Engineer: The target is a bacterial YgjP-like metallopeptidase domain-containing protein: MTEPDRKRAFKDRVHHWSEKLGVDVVWLGVRPMRNKWASCSTNGYLNFSTDLLGLRQELWDYVIVHELLHFFIPNHGKLWKSLMRAHLGEYEAHEIELKKIVHDFALQQSRQR

The starting nanobody, numbered sequentially along its chain, is: EVQLVESGGGLVQPGRSLTLSCAASGFPVSKRAMGWYRQAPGKQRELVAAIWLVIIKYIDSVRGRFTISRDNAKNSIYLQMNSLRPEDTALYYCARLTYGFNDLDAVTYWGQGTQVTVSS

This is the structural model for those sequences.
């Protein structure tokens, strides 16, 4: 699957979750980002890192749902955790895996400089 | 086409009750963040109550007196207003929200509004 095909598949996955969670995404971008997987503005603008495109769908789903819930839930308290588990099941392993991948990217970039 | 049509407003005495209705078309209310807002004369429009997934939010001045609810079969939301006070007098709007509960710019669609007047 080419990178444009993976980008389309990822955006389709974002729309799948936005429909399921009832969150209206005003703008959706996929662009290079340093040391983070996603960002969301107060105006409903949502951006994801191109580094996600090479990862498996379970990791996509974690990052997507994490960001979409923040449209209405500002922290990682009990409600946020409950909704994450309701939609993704055992999500905590994915969080740990993604943090390690970010750390490994940062180490590789510092060595290349 | 998305439409939101409010009804059920009126003139009532203090202490009485009203039920506001909002019939939605063009989308399922069960799948969107929805809210009731109100605007008193000379004041800014303010949140009253909102519902999203399992979350229900009320402003402090109506908590315990007002109840927001959803009927998926009728594709409608409601506001049950009990123990009405003169300060509840306002034009009440149904709204569909995009982001956050307190940012008026995050409202995607507004209804036309229904007037509630609480007076002796």
């Amino acid at each position: 699957m080419t990178e444009p095909d993976r980008k389309r598949a990822f955006k389709d996955r974002v729309h799948h979750w936005s429909e399921k969670l009832g969150v209206d995404v005003v703008w959706l971008g996929v662009r290079p980002m340093r040391n983070k997987w996603a960002s969301c503005s107060t105006n409903g603008y949502l951006n994801f890192s191109t580094d996600l495109l090479g990862l498996r769908q379970e990791l996509w789903d974690y990052v997507i749902v994490h960001e979409l819930l923040h449209f209405f839930i500002p922290n990682h308290g009990k409600l946020w955790k409950s909704l994450m588990r309701a939609h993704l099941g055992e999500y905590e392993a994915h969080e740990i895996e993604l943090k390690k991948i970010v750390h490994d990217f940062a180490l590789q970039q510092s060595r290349q400089r | 086409e998305v439409q939101l049509v409010e009804s059920g407003g009126g003139l009532v005495q203090p202490g009485r009750s009203l039920t506001l209705s909002c019939a939605a078309s063009g989308f399922p209310v069960s799948k969107r963040a929805m809210g009731w807002y109100r605007q008193a004369p000379g004041k800014q429009r303010e949140l009253v109550a909102a519902i999203w997934l399992v979350i229900i939010k009320y402003i402090d001045s109506v908590r315990g007196r007002f109840t927001i609810s959803r009927d998926n079969a009728k594709n409608s939301i409601y506001l049950q207003m009990n123990s009405l006070r003169p300060e509840d007098t306002a034009l009440y709007y149904c709204a569909r929200l995009t982001y956050g509960f307190n940012d008026l710019d995050a409202v995607t669609y507004w209804g036309q509004g229904t007037q509630v007047t609480v007076s002796s």

Analyst: All structures and outcomes here are computed predictions, plausible but unconfirmed by measurement.

Engineer: What does Phe101→Leu do in the binder's CDR3?

Analyst: It comes out behind in the prediction. Phe101 rests against target Phe72, and with leucine the binder has no reliable placement. Contact between the two aromatic rings may help anchor it.

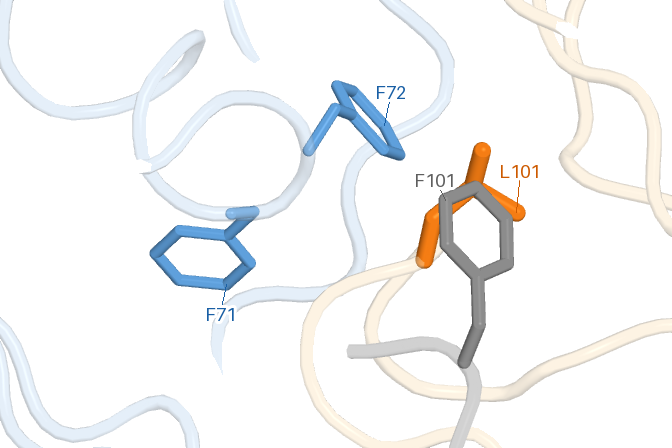
Phe101→Leu beside target Phe71 and Phe72, with the old side chain gray, the new one orange and target residues blue. Throughout, dashed lines are the polar contacts of just the one model drawn; the discussion ignores those that don't recur across predictions.

Engineer: And Gly100→Tyr + Thr108→Tyr, both in CDR3?

Analyst: The pair falls behind. Gly100 makes a backbone hydrogen bond with target Phe71, while Thr108 grazes target Asp24. The variant's position is too uncertain to read new contacts, and neither tyrosine can be blamed separately.

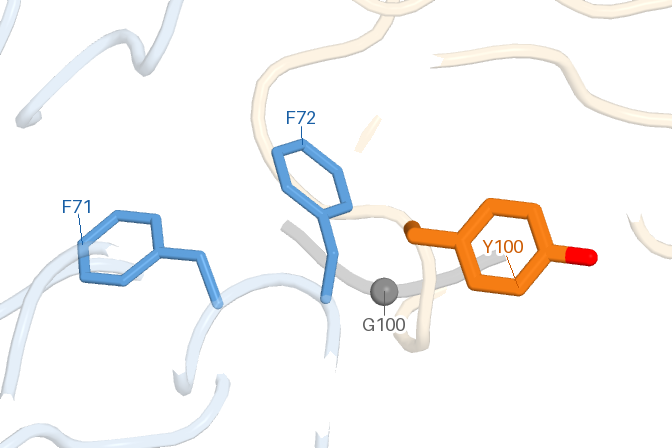
Gly100→Tyr near target Phe71 and Phe72.

Engineer: How about Trp52→Ile in CDR2?

Analyst: That also trails in the prediction. Trp52 hydrogen-bonds to the target's Leu21 backbone and lies against its Val23, Leu69, Phe72 and Ile73. Isoleucine offers neither the broad ring nor its hydrogen-bond donor, which may be why no dependable complex emerges.

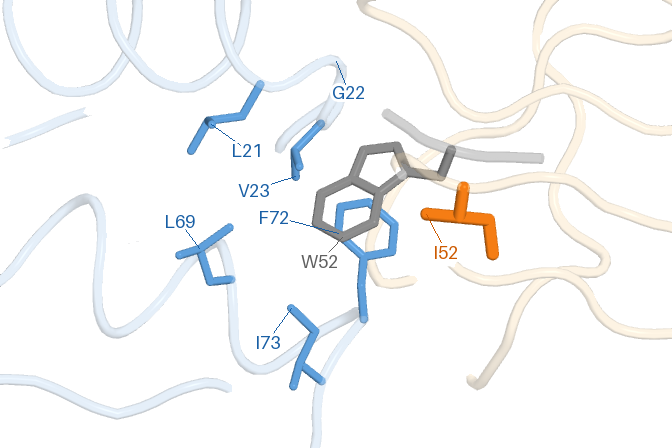
Trp52→Ile among target Leu21, Val23, Leu69, Phe72 and Ile73.

Engineer: What happens with Arg32→Lys in CDR1?

Analyst: It comes out about level, so arginine stays. Arg32 forms salt bridges with target Glu19 and Asp24 and touches target Gly22. Lysine keeps only the Asp24 bridge, suggesting that a positive charge there is enough.

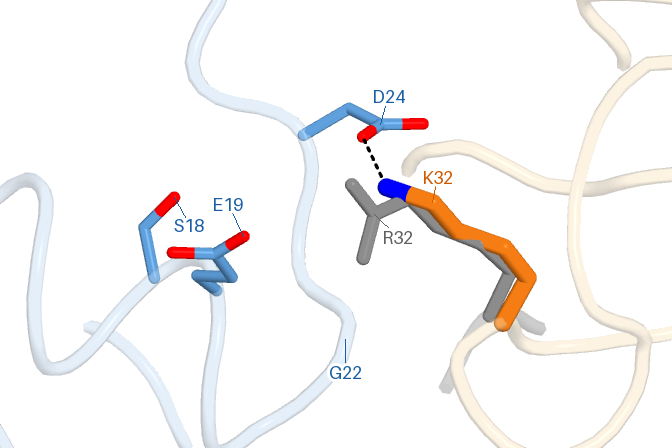
Arg32→Lys with target Glu19, Gly22 and Asp24.

Engineer: And Ala33→Tyr + Ile55→Leu, in CDR1 and CDR2?

Analyst: This variant lands behind. Ala33 sits against target Phe72, and Ile55 against target Ile73 and Leu79, but the variant cannot be placed with confidence. Tyrosine might crowd the site, or leucine's different branching might fit poorly.

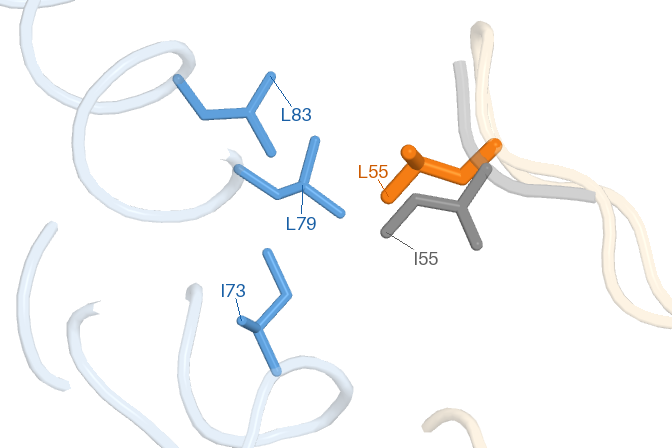
Ile55→Leu, with the variant overlaid on the earlier design's pose, near target Ile73, Leu79 and Leu83.

Engineer: What about Thr98→Gly in CDR3?

Analyst: It comes out ahead in the prediction and becomes the working design. Threonine leans on target Asp24, whereas glycine only brushes the target's Val23, Asp24 and Phe71. The binder shifts: Ala33 and Lys57 gain hydrogen bonds to the backbones of target Gly22 and Phe72, respectively, and Trp52 trades packing on target Ile73 for Leu21. Tyr99 leaves target Thr42, and Gly100 loses its backbone bond. Removing the branched side chain may let the loop settle more comfortably.

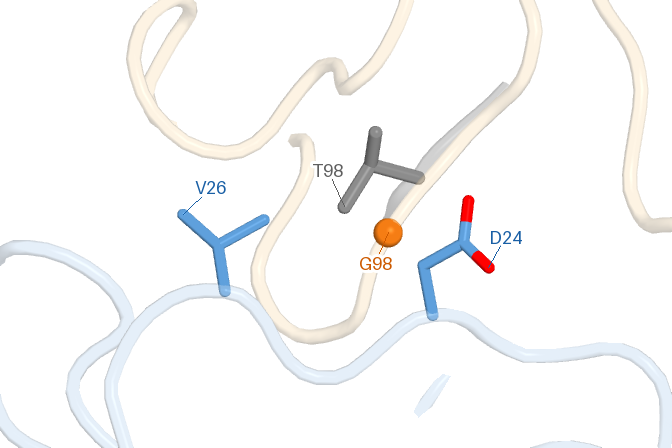
Thr98→Gly beside target Asp24 and Val26.

Engineer: Next door, how does Leu97→Gln fare?

Analyst: It drops behind the working design. In the shifted pose, Leu97 contacts target Phe71, while glutamine merely skims target Asp24. A polar amide is probably a poor partner for that aromatic surface.

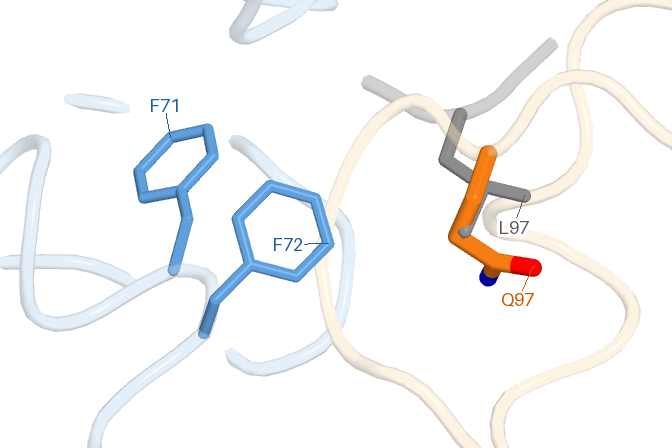
Leu97→Gln near target Phe71 and Phe72.

Engineer: And Gly100→Ser?

Analyst: The prediction puts it ahead, so serine joins Gly98 in the working design. Glycine is only lightly in touch with target Gly44 and Phe71, and serine with target Phe71 and Phe72, so the benefit may be indirect. Gly98 gains a backbone hydrogen bond with target Asp24, Tyr99 reaches target Val26, and Trp52's packing returns from target Leu21 to Ile73. The recent hydrogen bonds from Ala33 and Lys57 disappear.

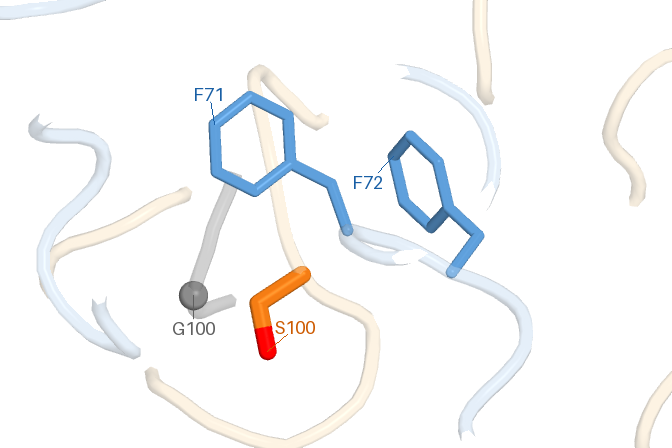
Gly100→Ser, with the old binder overlaid on the new pose, beside target Phe71 and Phe72.

Engineer: What comes of Gly98→Leu + Tyr99→Trp in the same loop?

Analyst: Together they come out far behind. Leucine presses against target Asp24 and Val26 but lacks glycine's backbone bond to Asp24. Tryptophan keeps tyrosine's contacts with the target's Thr42, Asn43 and Phe71 and bonds to the Thr42 backbone, yet loses Val26 and Gly44. The added bulk may distort the loop, though either substitution could be responsible.

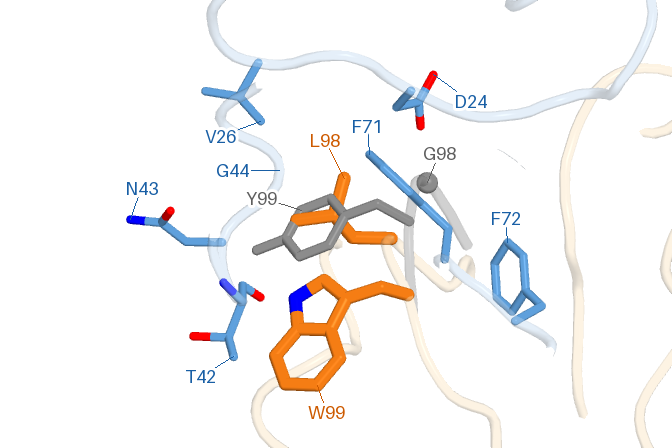
Gly98→Leu + Tyr99→Trp with target Asp24, Val26, Thr42, Asn43, Gly44 and Phe71.

Engineer: How about Thr108→Lys, late in CDR3?

Analyst: The prediction is essentially unchanged, and threonine stays. Where threonine hardly reaches target Asp24, lysine lies against it and forms a salt bridge. Trp52 loses contact with target Val23, which might offset the new charge pair.

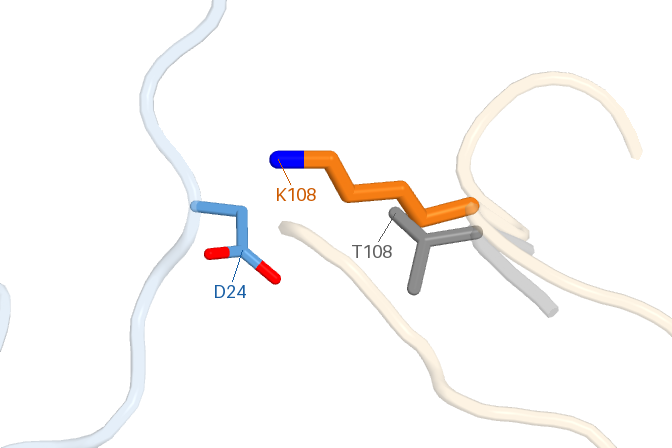
Thr108→Lys beside target Asp24.

Engineer: And Leu97→Ile + Thr108→Lys?

Analyst: This pair moves ahead, and both enter the working design. Leu97 by now has no stable target contact, whereas isoleucine meets target Phe72. Lys108 again bridges to target Asp24, and Trp52 again loses target Val23. Tyr99 gives up target Thr42 and hydrogen-bonds to the target's Asn43 backbone. Since lysine alone makes little difference, isoleucine seems to matter, by itself or in combination.

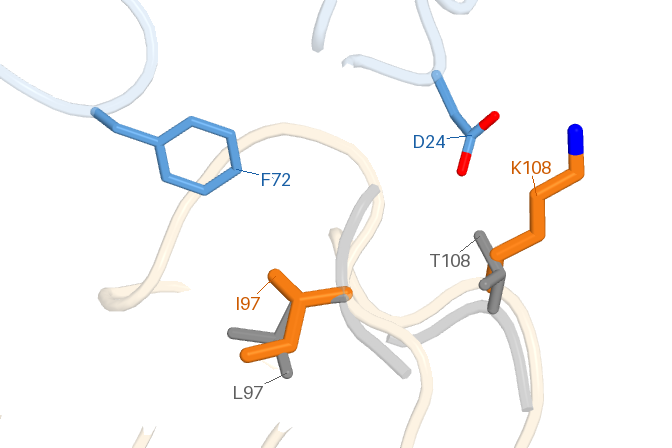
Leu97→Ile + Thr108→Lys with target Phe72 and Asp24.

Engineer: What does Ile97→Tyr do?

Analyst: It falls far behind in the prediction. Both side chains contact target Phe72, but Tyr99 loses its bond to target Asn43 and Lys108 its packing against target Asp24. The larger ring may push the rest of CDR3 out of place.

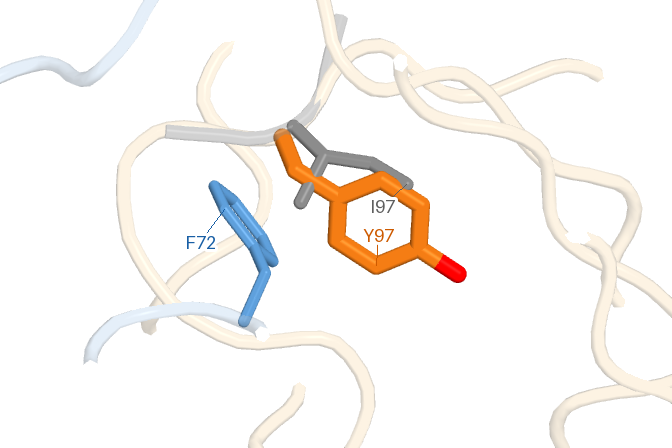
Ile97→Tyr beside target Phe72.

Engineer: And Ser100→Trp?

Analyst: That variant trails by a wide margin. Tryptophan replaces serine's glancing contacts with a backbone hydrogen bond to target Phe71, but Lys108 loses its salt bridge to target Asp24. Accommodating so large a ring probably costs the loop more than the bond returns.

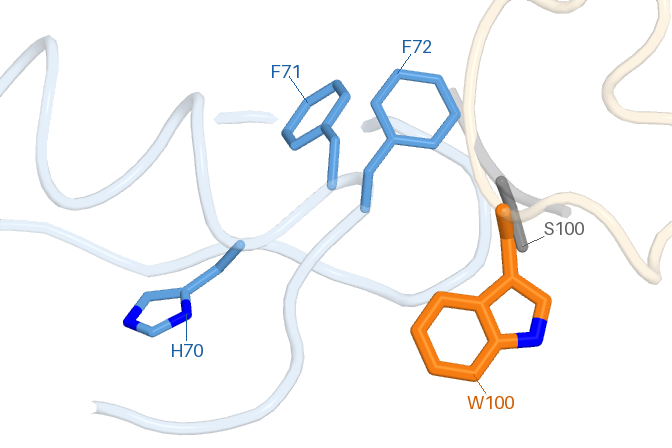
Ser100→Trp near target His70, Phe71 and Phe72.

Engineer: How does Gly98→Ala compare?

Analyst: The two come out roughly even, and glycine is kept. Alanine preserves the backbone bond with target Asp24 and adds some packing against it, so there appears to be room for a methyl group.

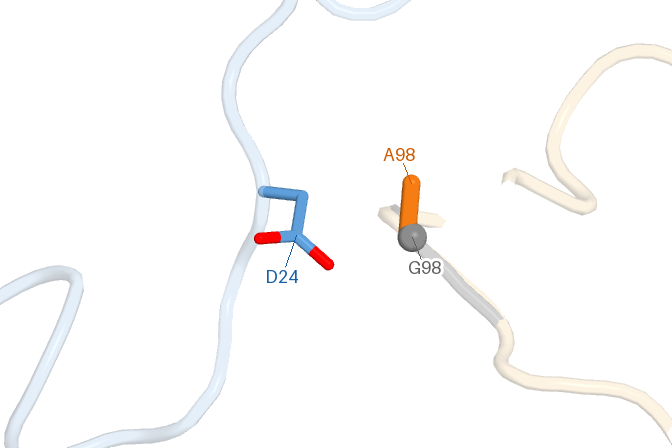
Gly98→Ala beside target Asp24.

Engineer: What about Phe101→Met?

Analyst: Methionine comes out behind. It contacts target Phe72 as phenylalanine does, so the contacts alone don't explain the result. Taken with leucine, it suggests that a flat aromatic ring suits this spot better than an aliphatic chain.

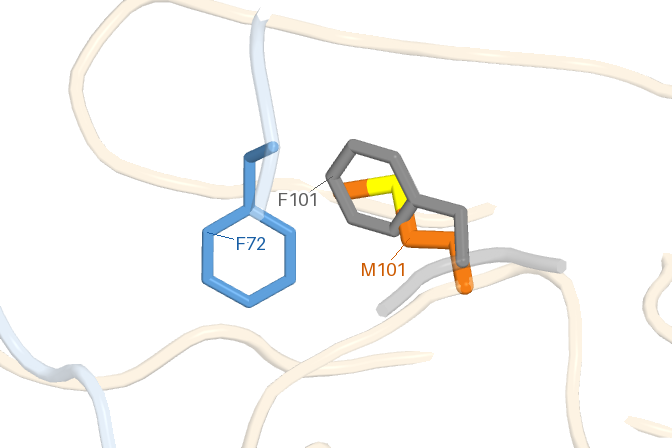
Phe101→Met beside target Phe72.

Engineer: And Ser100→Asn?

Analyst: The prediction places it behind. Asparagine keeps serine's faint contacts with target Phe71 and Phe72 and adds another with target Thr42. No lost contact accounts for this, though the amide may be too large for the loop here.

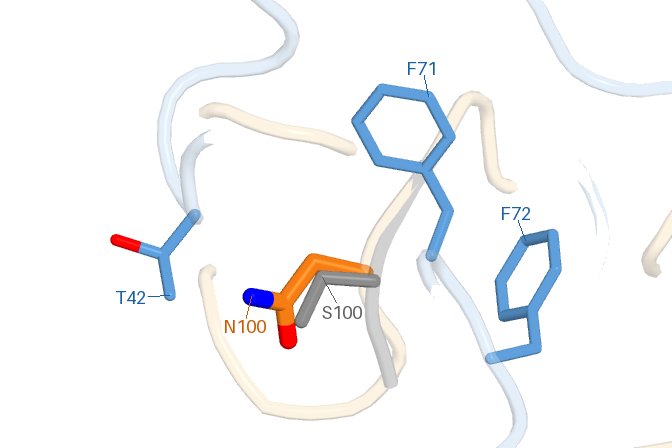
Ser100→Asn near target Thr42, Phe71 and Phe72.

Engineer: Which design is best overall?

Analyst: The one carrying Leu97→Ile + Thr98→Gly + Gly100→Ser + Thr108→Lys. It comes out far ahead of the start, and its interface is predicted with moderate confidence: EVQLVESGGGLVQPGRSLTLSCAASGFPVSKRAMGWYRQAPGKQRELVAAIWLVIIKYIDSVRGRFTISRDNAKNSIYLQMNSLRPEDTALYYCARIGYSFNDLDAVKYWGQGTQVTVSS

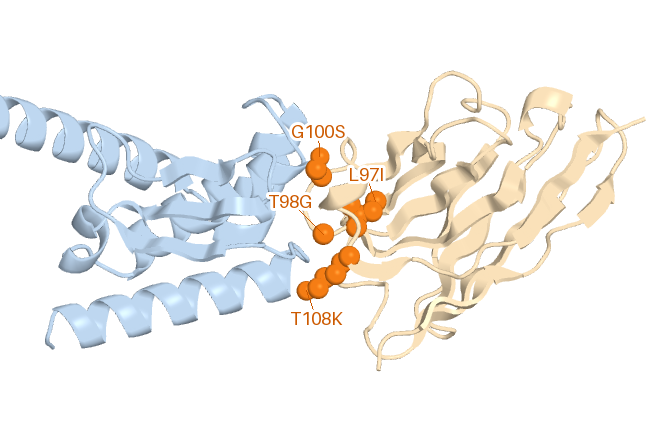
The whole final complex, with the target pale blue, the binder pale orange and side chains that differ from the start as orange spheres.

Engineer: What does this target want from a binder?

Analyst: The predictions favor nonpolar cover around target Phe72, supplied by the binder's Ala33, Trp52, Ile97 and Phe101, with the rings at 52 and 101 retained. Nearby, binder Leu53 meets target Leu83, and Ile55 meets target Ile73 and Leu79. Binder Tyr99 spans the target's Val26, Asn43, Gly44 and Phe71.

Target Asp24 is the polar anchor, pairing with binder Arg32, Arg96 and Lys108 and with the backbone of Gly98. Arg32 also reaches target Glu19, although lysine serves about as well.

Within CDR3, the predictions favor glycine or alanine at 98 and serine at 100. They disfavor glutamine or tyrosine at 97, leucine or methionine at 101, and extra bulk across 98 to 100, even when it brings a new hydrogen bond.